A histidine in an exposed loop was the landmark of this site on the Hedgehog/Intein (Hint) domain-containing protein from Gluconobacter. Both chains of the starting antibody Fv converged on it.

Target sequence: MAATTITVGDVVKWRGSLHVIAEIQSGNAALCPVFPTRTIRHRADILIEFPDTLHLGLVDGALIRCEPFVFHNACKLTKDGSLSPALLCRMRRAIEREMDARRVEAGVAKYLVR

Starting antibody: VH: QVQLQQSGAELVKPGASVKLSCKASGYTFTSYGIYWVKQRPGQGLEWIGEIFPIFGVTNFNEKFKSKATLTVDKSSSTAYMQLSSLTSEDSAVYYCTRDNYFVYWGQGTLVTVSA VL: DIQMTQSPASLSVSVGETVTITCRASENIENLLAWYQQKQGKSPQLLVYAARKLADGVPSRFSGSGSGTQYSLKINSLQSEDFGSYYCQHLNDDPYTFGGGTKLEIK

Here is the predicted structure of the unmutated complex.
Amino acid sequence: MAATTITVGDVVKWRGSLHVIAEIQSGNAALCPVFPTRTIRHRADILIEFPDTLHLGLVDGALIRCEPFVFHNACKLTKDGSLSPALLCRMRRAIEREMDARRVEAGVAKYLVR
Amino acid sequence: QVQLQQSGAELVKPGASVKLSCKASGYTFTSYGIYWVKQRPGQGLEWIGEIFPIFGVTNFNEKFKSKATLTVDKSSSTAYMQLSSLTSEDSAVYYCTRDNYFVYWGQGTLVTVSA
Amino acid sequence: DIQMTQSPASLSVSVGETVTITCRASENIENLLAWYQQKQGKSPQLLVYAARKLADGVPSRFSGSGSGTQYSLKINSLQSEDFGSYYCQHLNDDPYTFGGGTKLEIK
Repeated sequence: MAATTITVGDVVKWRGSLHVIAEIQSGNAALCPVFPTRTIRHRADILIEFPDTLHLGLVDGALIRCEPFVFHNACKLTKDGSLSPALLCRMRRAIEREMDARRVEAGVAKYLVR
Repeated sequence: QVQLQQSGAELVKPGASVKLSCKASGYTFTSYGIYWVKQRPGQGLEWIGEIFPIFGVTNFNEKFKSKATLTVDKSSSTAYMQLSSLTSEDSAVYYCTRDNYFVYWGQGTLVTVSA
Repeated sequence: DIQMTQSPASLSVSVGETVTITCRASENIENLLAWYQQKQGKSPQLLVYAARKLADGVPSRFSGSGSGTQYSLKINSLQSEDFGSYYCQHLNDDPYTFGGGTKLEIK
């Protein structure tokens, strides 16, 4: 079967859960979870605000957790929509901040364990 | 011509760390993930993990999560793997690869851990 | 983790014979399977991807087949350059587990 066409910034569904494609690499993807309803805040969260909530079919309190993880074989994903350019930009900056924080924390943890 | 050029052999002592490199050429580095594979002498292949170069997103075989650290330097098109707290079990050839079906392989780096 | 059981572990055959190597996955891997050849002292080389598609430059005497949990690599009319080690690998989900390997030796 031919692979489903997807791109960075697409909102996708896998087994009932929503995600945003942050990066595509050789048919695999880095995904950020979308929480369509209110949840406990995480430092990597960015709030989805009107009009993006309207365009994505979401409600107040929806957020993107900019904590990307690798998903293998992105052809398994079902596209549900796409982020606006502005929201995509916010997500990319939030991902960069979180990944930088993780690198710093990994360095501190290594020092403390030794 | 896609090439993955790996760093040279390493002889290291137990408990130390080593940082292996994989320099990519012949393609747009940020368009493809880099995967790492271990092969001990007389044994099969083990997938260690992967790194996606735009944001440095990583994923590991759980067996290697505390052993390996993966990074990239986009400006030099180079991926790195650091192996920590080395033991004799870490003596192996380590490969970097590109693509989902591992089409391109580096030549391998032999790591020997010896007292 | 998905386990890959590869058989046989070794095989001694003559040039001109037909060889079949099998690989069983512990769960459905949806044809996300690769076959590699590794000659002594060299990096592995991709032979087959997506269970049955030949990689560029691979001779047509190689073929992959199977679905679900059962997969095979067939080498028709074995040539002397075909000896070495063969590995299957699933790419359905992490970890990307390899089979234990098959050493193909000339009888």

All structures and binding outcomes described here came from computation, not measurement. Numbering runs sequentially along each chain, and residues not marked heavy-chain or light-chain belong to the target.

That histidine, His72, lay near Val70 and Asn73. The heavy chain also covered the stretch from Ala22 to Ala30 and reached a helix bearing Ile95 and Glu96. Each mutant was compared with the baseline, the best design up to that point.

## Light-chain Tyr96Arg

Light-chain Tyr96Arg came out far behind in the prediction. The CDR-L3 tyrosine had rested against His72 and hydrogen-bonded to both it and Asn28. The mutant could not be placed reliably, perhaps because a flexible, charged arginine could not reproduce that combination of ring and hydroxyl.

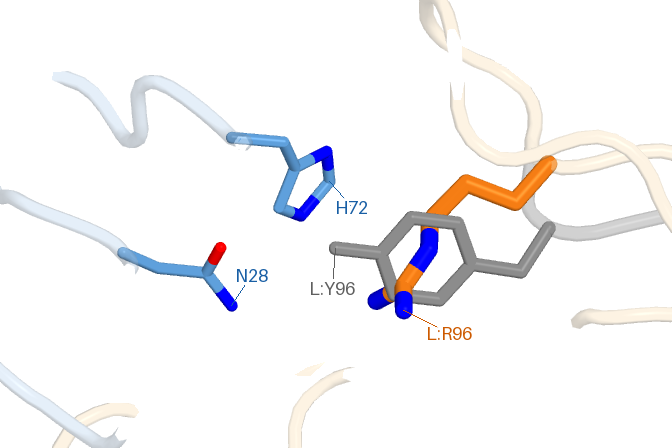
Light-chain Tyr96Arg beside Asn28 and His72, with the old side chain gray, the new one orange and target residues blue. The close-ups each come from a single predicted structure, whose polar contacts are dashed; the text follows the consensus of the predictions, so the two can differ.

## Heavy-chain Phe55His

Predicted binding was much weaker with heavy-chain Phe55His. From CDR-H2, phenylalanine had nestled against Ala22 and the helix residues Arg92, Ile95 and Glu96. Histidine gave no dependable binding geometry, suggesting that its smaller, more polar ring was a poor partner for their hydrocarbon portions.

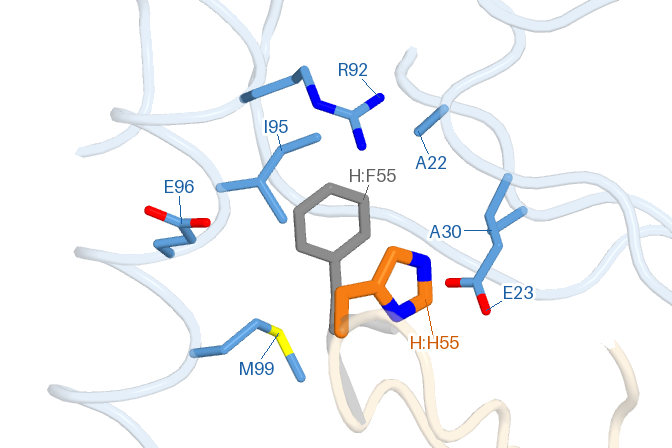
Heavy-chain Phe55His, laid onto the baseline pose, near Ala22, Arg92, Ile95 and Glu96.

## Heavy-chain Asn100Tyr

The modelled interface deteriorated sharply with heavy-chain Asn100Tyr. This CDR-H3 asparagine had touched Ser26 and hydrogen-bonded to Asn28 and Asn73. The mutant's placement was uncertain, but a rigid aromatic ring was plausibly too bulky for the space between these polar loops.

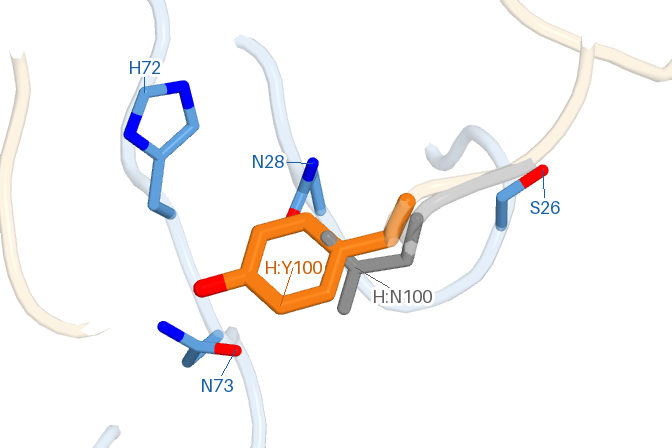
Heavy-chain Asn100Tyr, superimposed on the baseline pose, with Ser26, Asn28 and Asn73.

## Heavy-chain Tyr35Arg

Heavy-chain Tyr35Arg fell far behind in the prediction. The CDR-H1 tyrosine had hydrogen-bonded to Asn28, whereas no trustworthy complex emerged with arginine. Although arginine can donate hydrogen bonds, its shape and the cost of burying its charge may have counted against it.

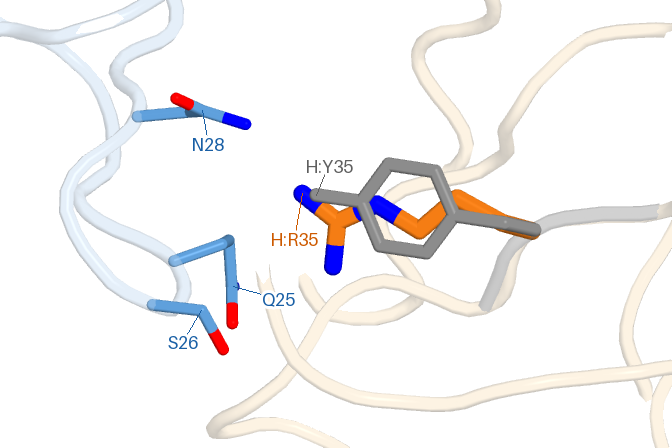
Heavy-chain Tyr35Arg, overlaid on the baseline pose, near Gln25, Ser26 and Asn28.

## Heavy-chain Val57Ala

With heavy-chain Val57Ala, predicted binding became far weaker. Valine in CDR-H2 had fitted against Ala30, Pro68 and Phe69, and trimming it left the binding mode unresolved. Alanine was probably too short to cover this hydrophobic patch.

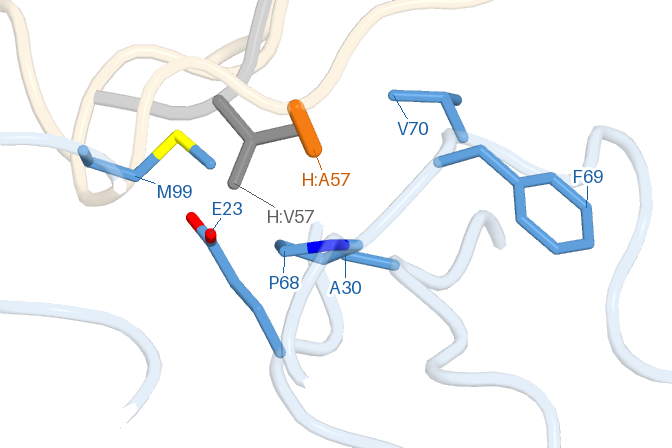
Heavy-chain Val57Ala with Ala30, Pro68 and Phe69.

## Light-chain Leu32Val

Light-chain Leu32Val left the prediction essentially unchanged. The CDR-L1 leucine had leaned on Asn73, which the shorter valine only grazed, so this contact apparently contributed little. The starting design remained the baseline.

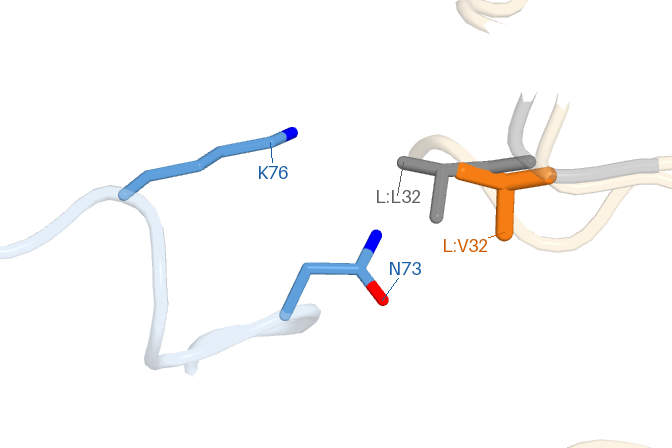
Light-chain Leu32Val next to Asn73 and Lys76.

## Heavy-chain Tyr32Gln

The modelled interface improved with heavy-chain Tyr32Gln. This CDR-H1 position kept its backbone hydrogen bond to Gln25, and glutamine added a hydrogen bond to Ser26. A flexible amide suits a small polar partner like serine, which may explain the gain. The replacement was carried forward.

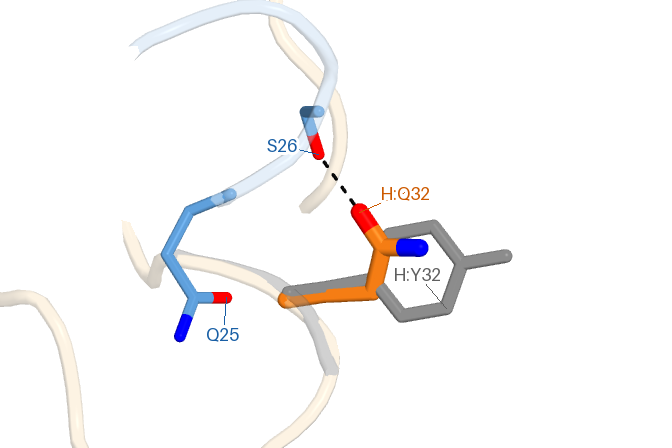
Heavy-chain Tyr32Gln alongside Gln25 and Ser26.

## Heavy-chain Asn100Gln

Heavy-chain Asn100Gln came out ahead in the prediction and joined the baseline. In the preceding model, asparagine had touched Ser26 and hydrogen-bonded to its backbone, but no longer bonded to Asn28 or Asn73. Glutamine made a backbone hydrogen bond with Ser26, lay against Ser26 and Gly27, and hydrogen-bonded to Asn73.

Its extra methylene probably let it span the loops without tyrosine's bulk. Elsewhere, light-chain Leu32 regained contact with Asn73, while heavy-chain Ile54 lost its backbone hydrogen bond to Glu23.

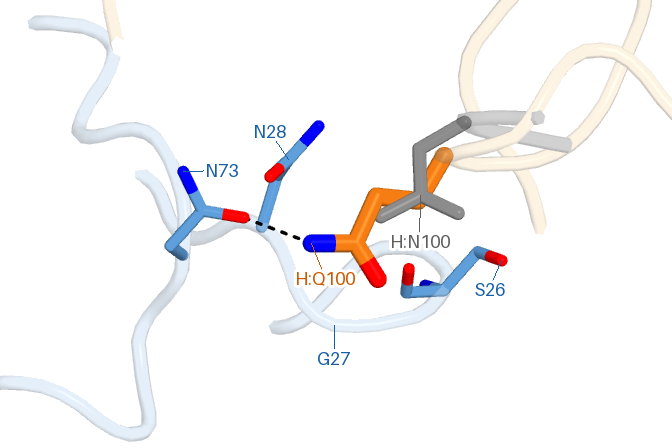
Heavy-chain Asn100Gln among Ser26, Gly27, Asn28 and Asn73.

## Light-chain Asn92Leu

Predicted binding was much weaker after light-chain Asn92Leu. The CDR-L3 asparagine had made backbone hydrogen bonds to Asn73 and Lys76, plus a side-chain bond to Lys76. Leucine retained only the Asn73 bond, and its nonpolar side chain was probably a poor neighbor for lysine.

Heavy-chain Trp47 also parted from His72, and heavy-chain Gln100 lost its backbone bond to Ser26, although heavy-chain Ile54 recovered its bond to Glu23.

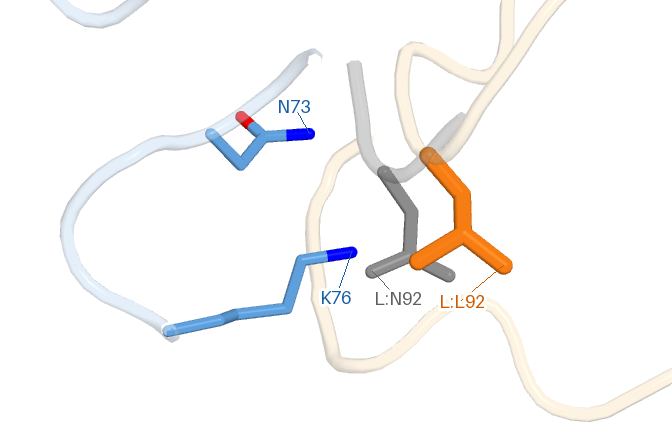
Light-chain Asn92Leu beside Asn73 and Lys76.

## Heavy-chain Phe52Asn

Heavy-chain Phe52Asn made the modelled interface deteriorate severely. The CDR-H2 ring had lain across Glu23, Gln25, Asn28, Ala29 and Val70. With asparagine the antibody found no convincing position, presumably because a small amide could not replace so broad a surface.

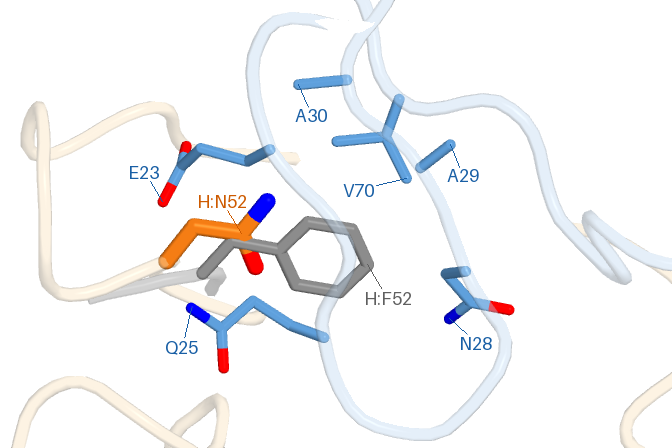
Heavy-chain Phe52Asn amid Glu23, Gln25, Asn28, Ala29 and Val70.

## Heavy-chain Gln32Tyr

The reversion heavy-chain Gln32Tyr finished about level in the prediction. Tyrosine kept the backbone bond to Gln25 and touched Ser26 instead of hydrogen-bonding to it, while heavy-chain Gln100 shifted its packing from Ser26 to Asn28. The earlier advantage thus seemed to depend on context, fading once heavy-chain Gln100 was present. The baseline kept heavy-chain Gln32.

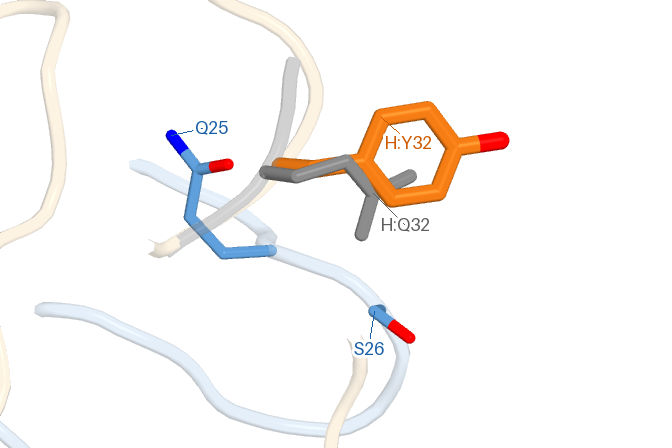
Heavy-chain Gln32Tyr with Gln25 and Ser26.

## Light-chain Tyr96Asp

Light-chain Tyr96Asp weakened predicted binding. Aspartate still hydrogen-bonded to His72, but lost tyrosine's packing there and its bond to Asn28. Heavy-chain Gln100 gained a bond to Asn28 while losing its packing against Ser26, and heavy-chain Ile54 regained its Glu23 bond. Together with the arginine mutant, this suggested that polarity alone could not replace the ring's reach and surface.

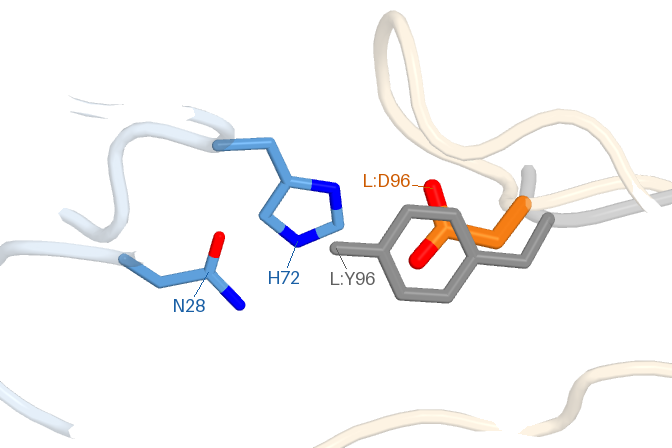
Light-chain Tyr96Asp near Asn28 and His72.

## Heavy-chain Phe55Ala

The prediction put heavy-chain Phe55Ala far behind. Phenylalanine had contacted Ala22, Ile95 and Glu96 in the baseline, and alanine yielded no reliable arrangement. As with histidine, the likely cause was the loss of a large hydrophobic ring against the helix.

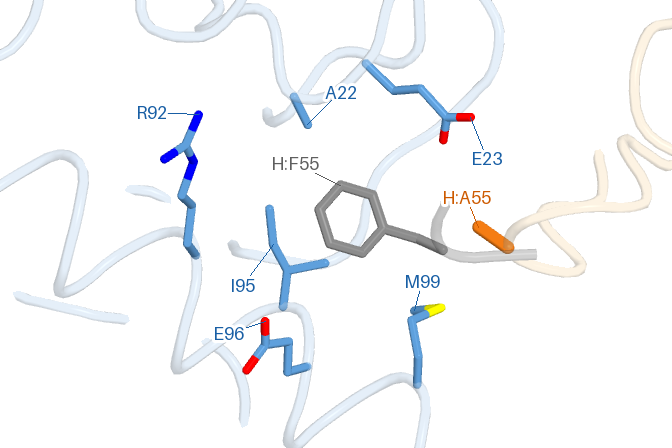
Heavy-chain Phe55Ala with Ala22, Ile95 and Glu96.

## Heavy-chain Asn59Glu

Predicted binding hardly moved with heavy-chain Asn59Glu, and the replacement was not kept. Both side chains rested against Val70 from CDR-H2, suggesting that this contact tolerated extra length and a negative charge.

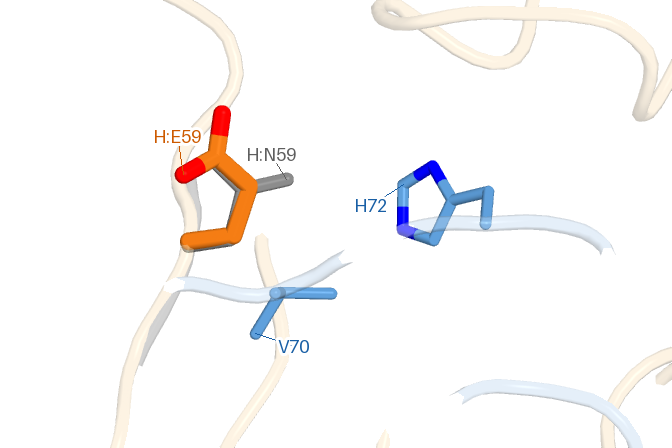
Heavy-chain Asn59Glu beside Val70 and His72.

## Heavy-chain Ile54Val

Heavy-chain Ile54Val roughly tied with the baseline in the prediction and was not adopted. Valine preserved the CDR-H2 contact with Glu23 and added a backbone hydrogen bond to it. Packing was lost between heavy-chain Trp47 and His72 and between heavy-chain Gln100 and Ser26, so the changes may have cancelled out.

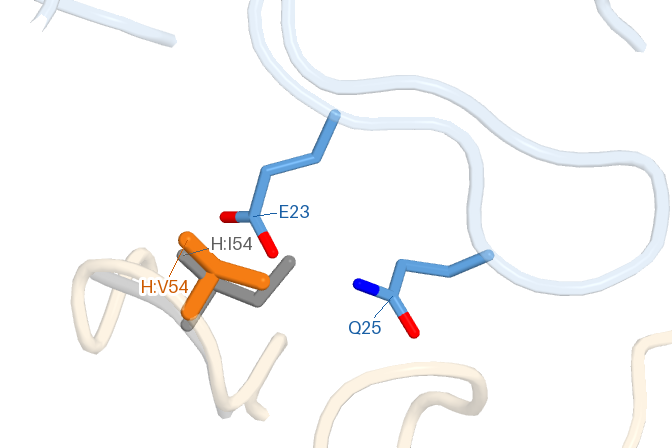
Heavy-chain Ile54Val next to Glu23 and Gln25.

## Heavy-chain Phe52Leu

The modelled interface deteriorated with heavy-chain Phe52Leu. Leucine still met Glu23, Gln25 and Val70, but touched Ala30 in place of Asn28 and Ala29. Light-chain Asp93 gained a hydrogen bond to His72, while heavy-chain Trp47 left His72 and heavy-chain Gln100 lost its backbone bond to Ser26. The setback was smaller than with asparagine, suggesting that hydrophobic bulk did part of the flat ring's job.

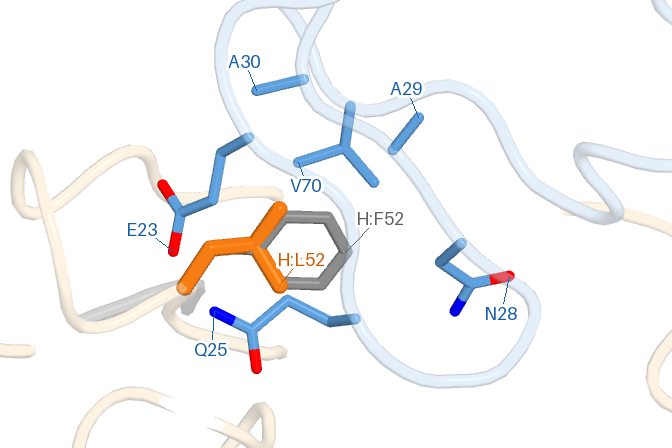
Heavy-chain Phe52Leu among Glu23, Gln25, Asn28, Ala29, Ala30 and Val70.

## The resulting design

The best design carried heavy-chain Tyr32Gln and Asn100Gln. It came out far ahead of the start in the prediction, with a confidently modelled interface.

Final antibody: VH: QVQLQQSGAELVKPGASVKLSCKASGYTFTSQGIYWVKQRPGQGLEWIGEIFPIFGVTNFNEKFKSKATLTVDKSSSTAYMQLSSLTSEDSAVYYCTRDQYFVYWGQGTLVTVSA VL: DIQMTQSPASLSVSVGETVTITCRASENIENLLAWYQQKQGKSPQLLVYAARKLADGVPSRFSGSGSGTQYSLKINSLQSEDFGSYYCQHLNDDPYTFGGGTKLEIK

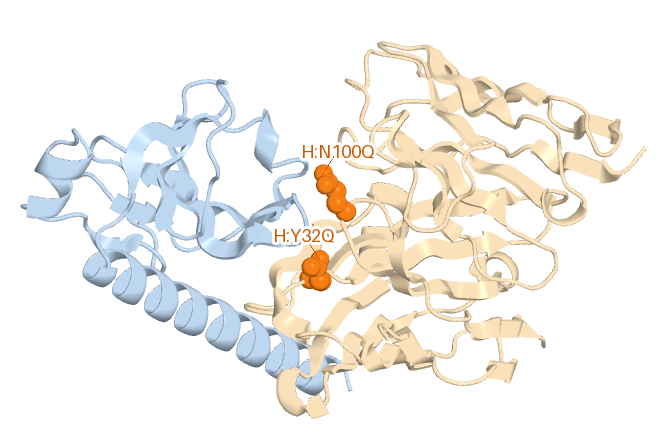
The whole final complex, with the target pale blue, the antibody pale orange and side chains that differ from the start as orange spheres.

The predictions favored a hydrophobic CDR-H2, with heavy-chain Phe52 spread between Glu23 and Val70, heavy-chain Phe55 against the helix, and heavy-chain Val57 on Pro68 and Phe69. Around the polar loops, they favored light-chain Tyr96 for His72 and Asn28, heavy-chain Tyr35 for Asn28, and light-chain Asn92 for Asn73 and nearby Lys76. Glutamine was preferred at heavy-chain position 100, where it linked Ser26 to Asn73, and with it present either glutamine or tyrosine served at heavy-chain position 32.

Light-chain position 32 and heavy-chain positions 54 and 59 tolerated the modest replacements tried. The changes to avoid, by these predictions, were shrinking the hydrophobic anchors or making them polar, exchanging the Asn28-binding tyrosines for charged residues, and putting a bulky ring at heavy-chain position 100 or a nonpolar side chain at light-chain position 92.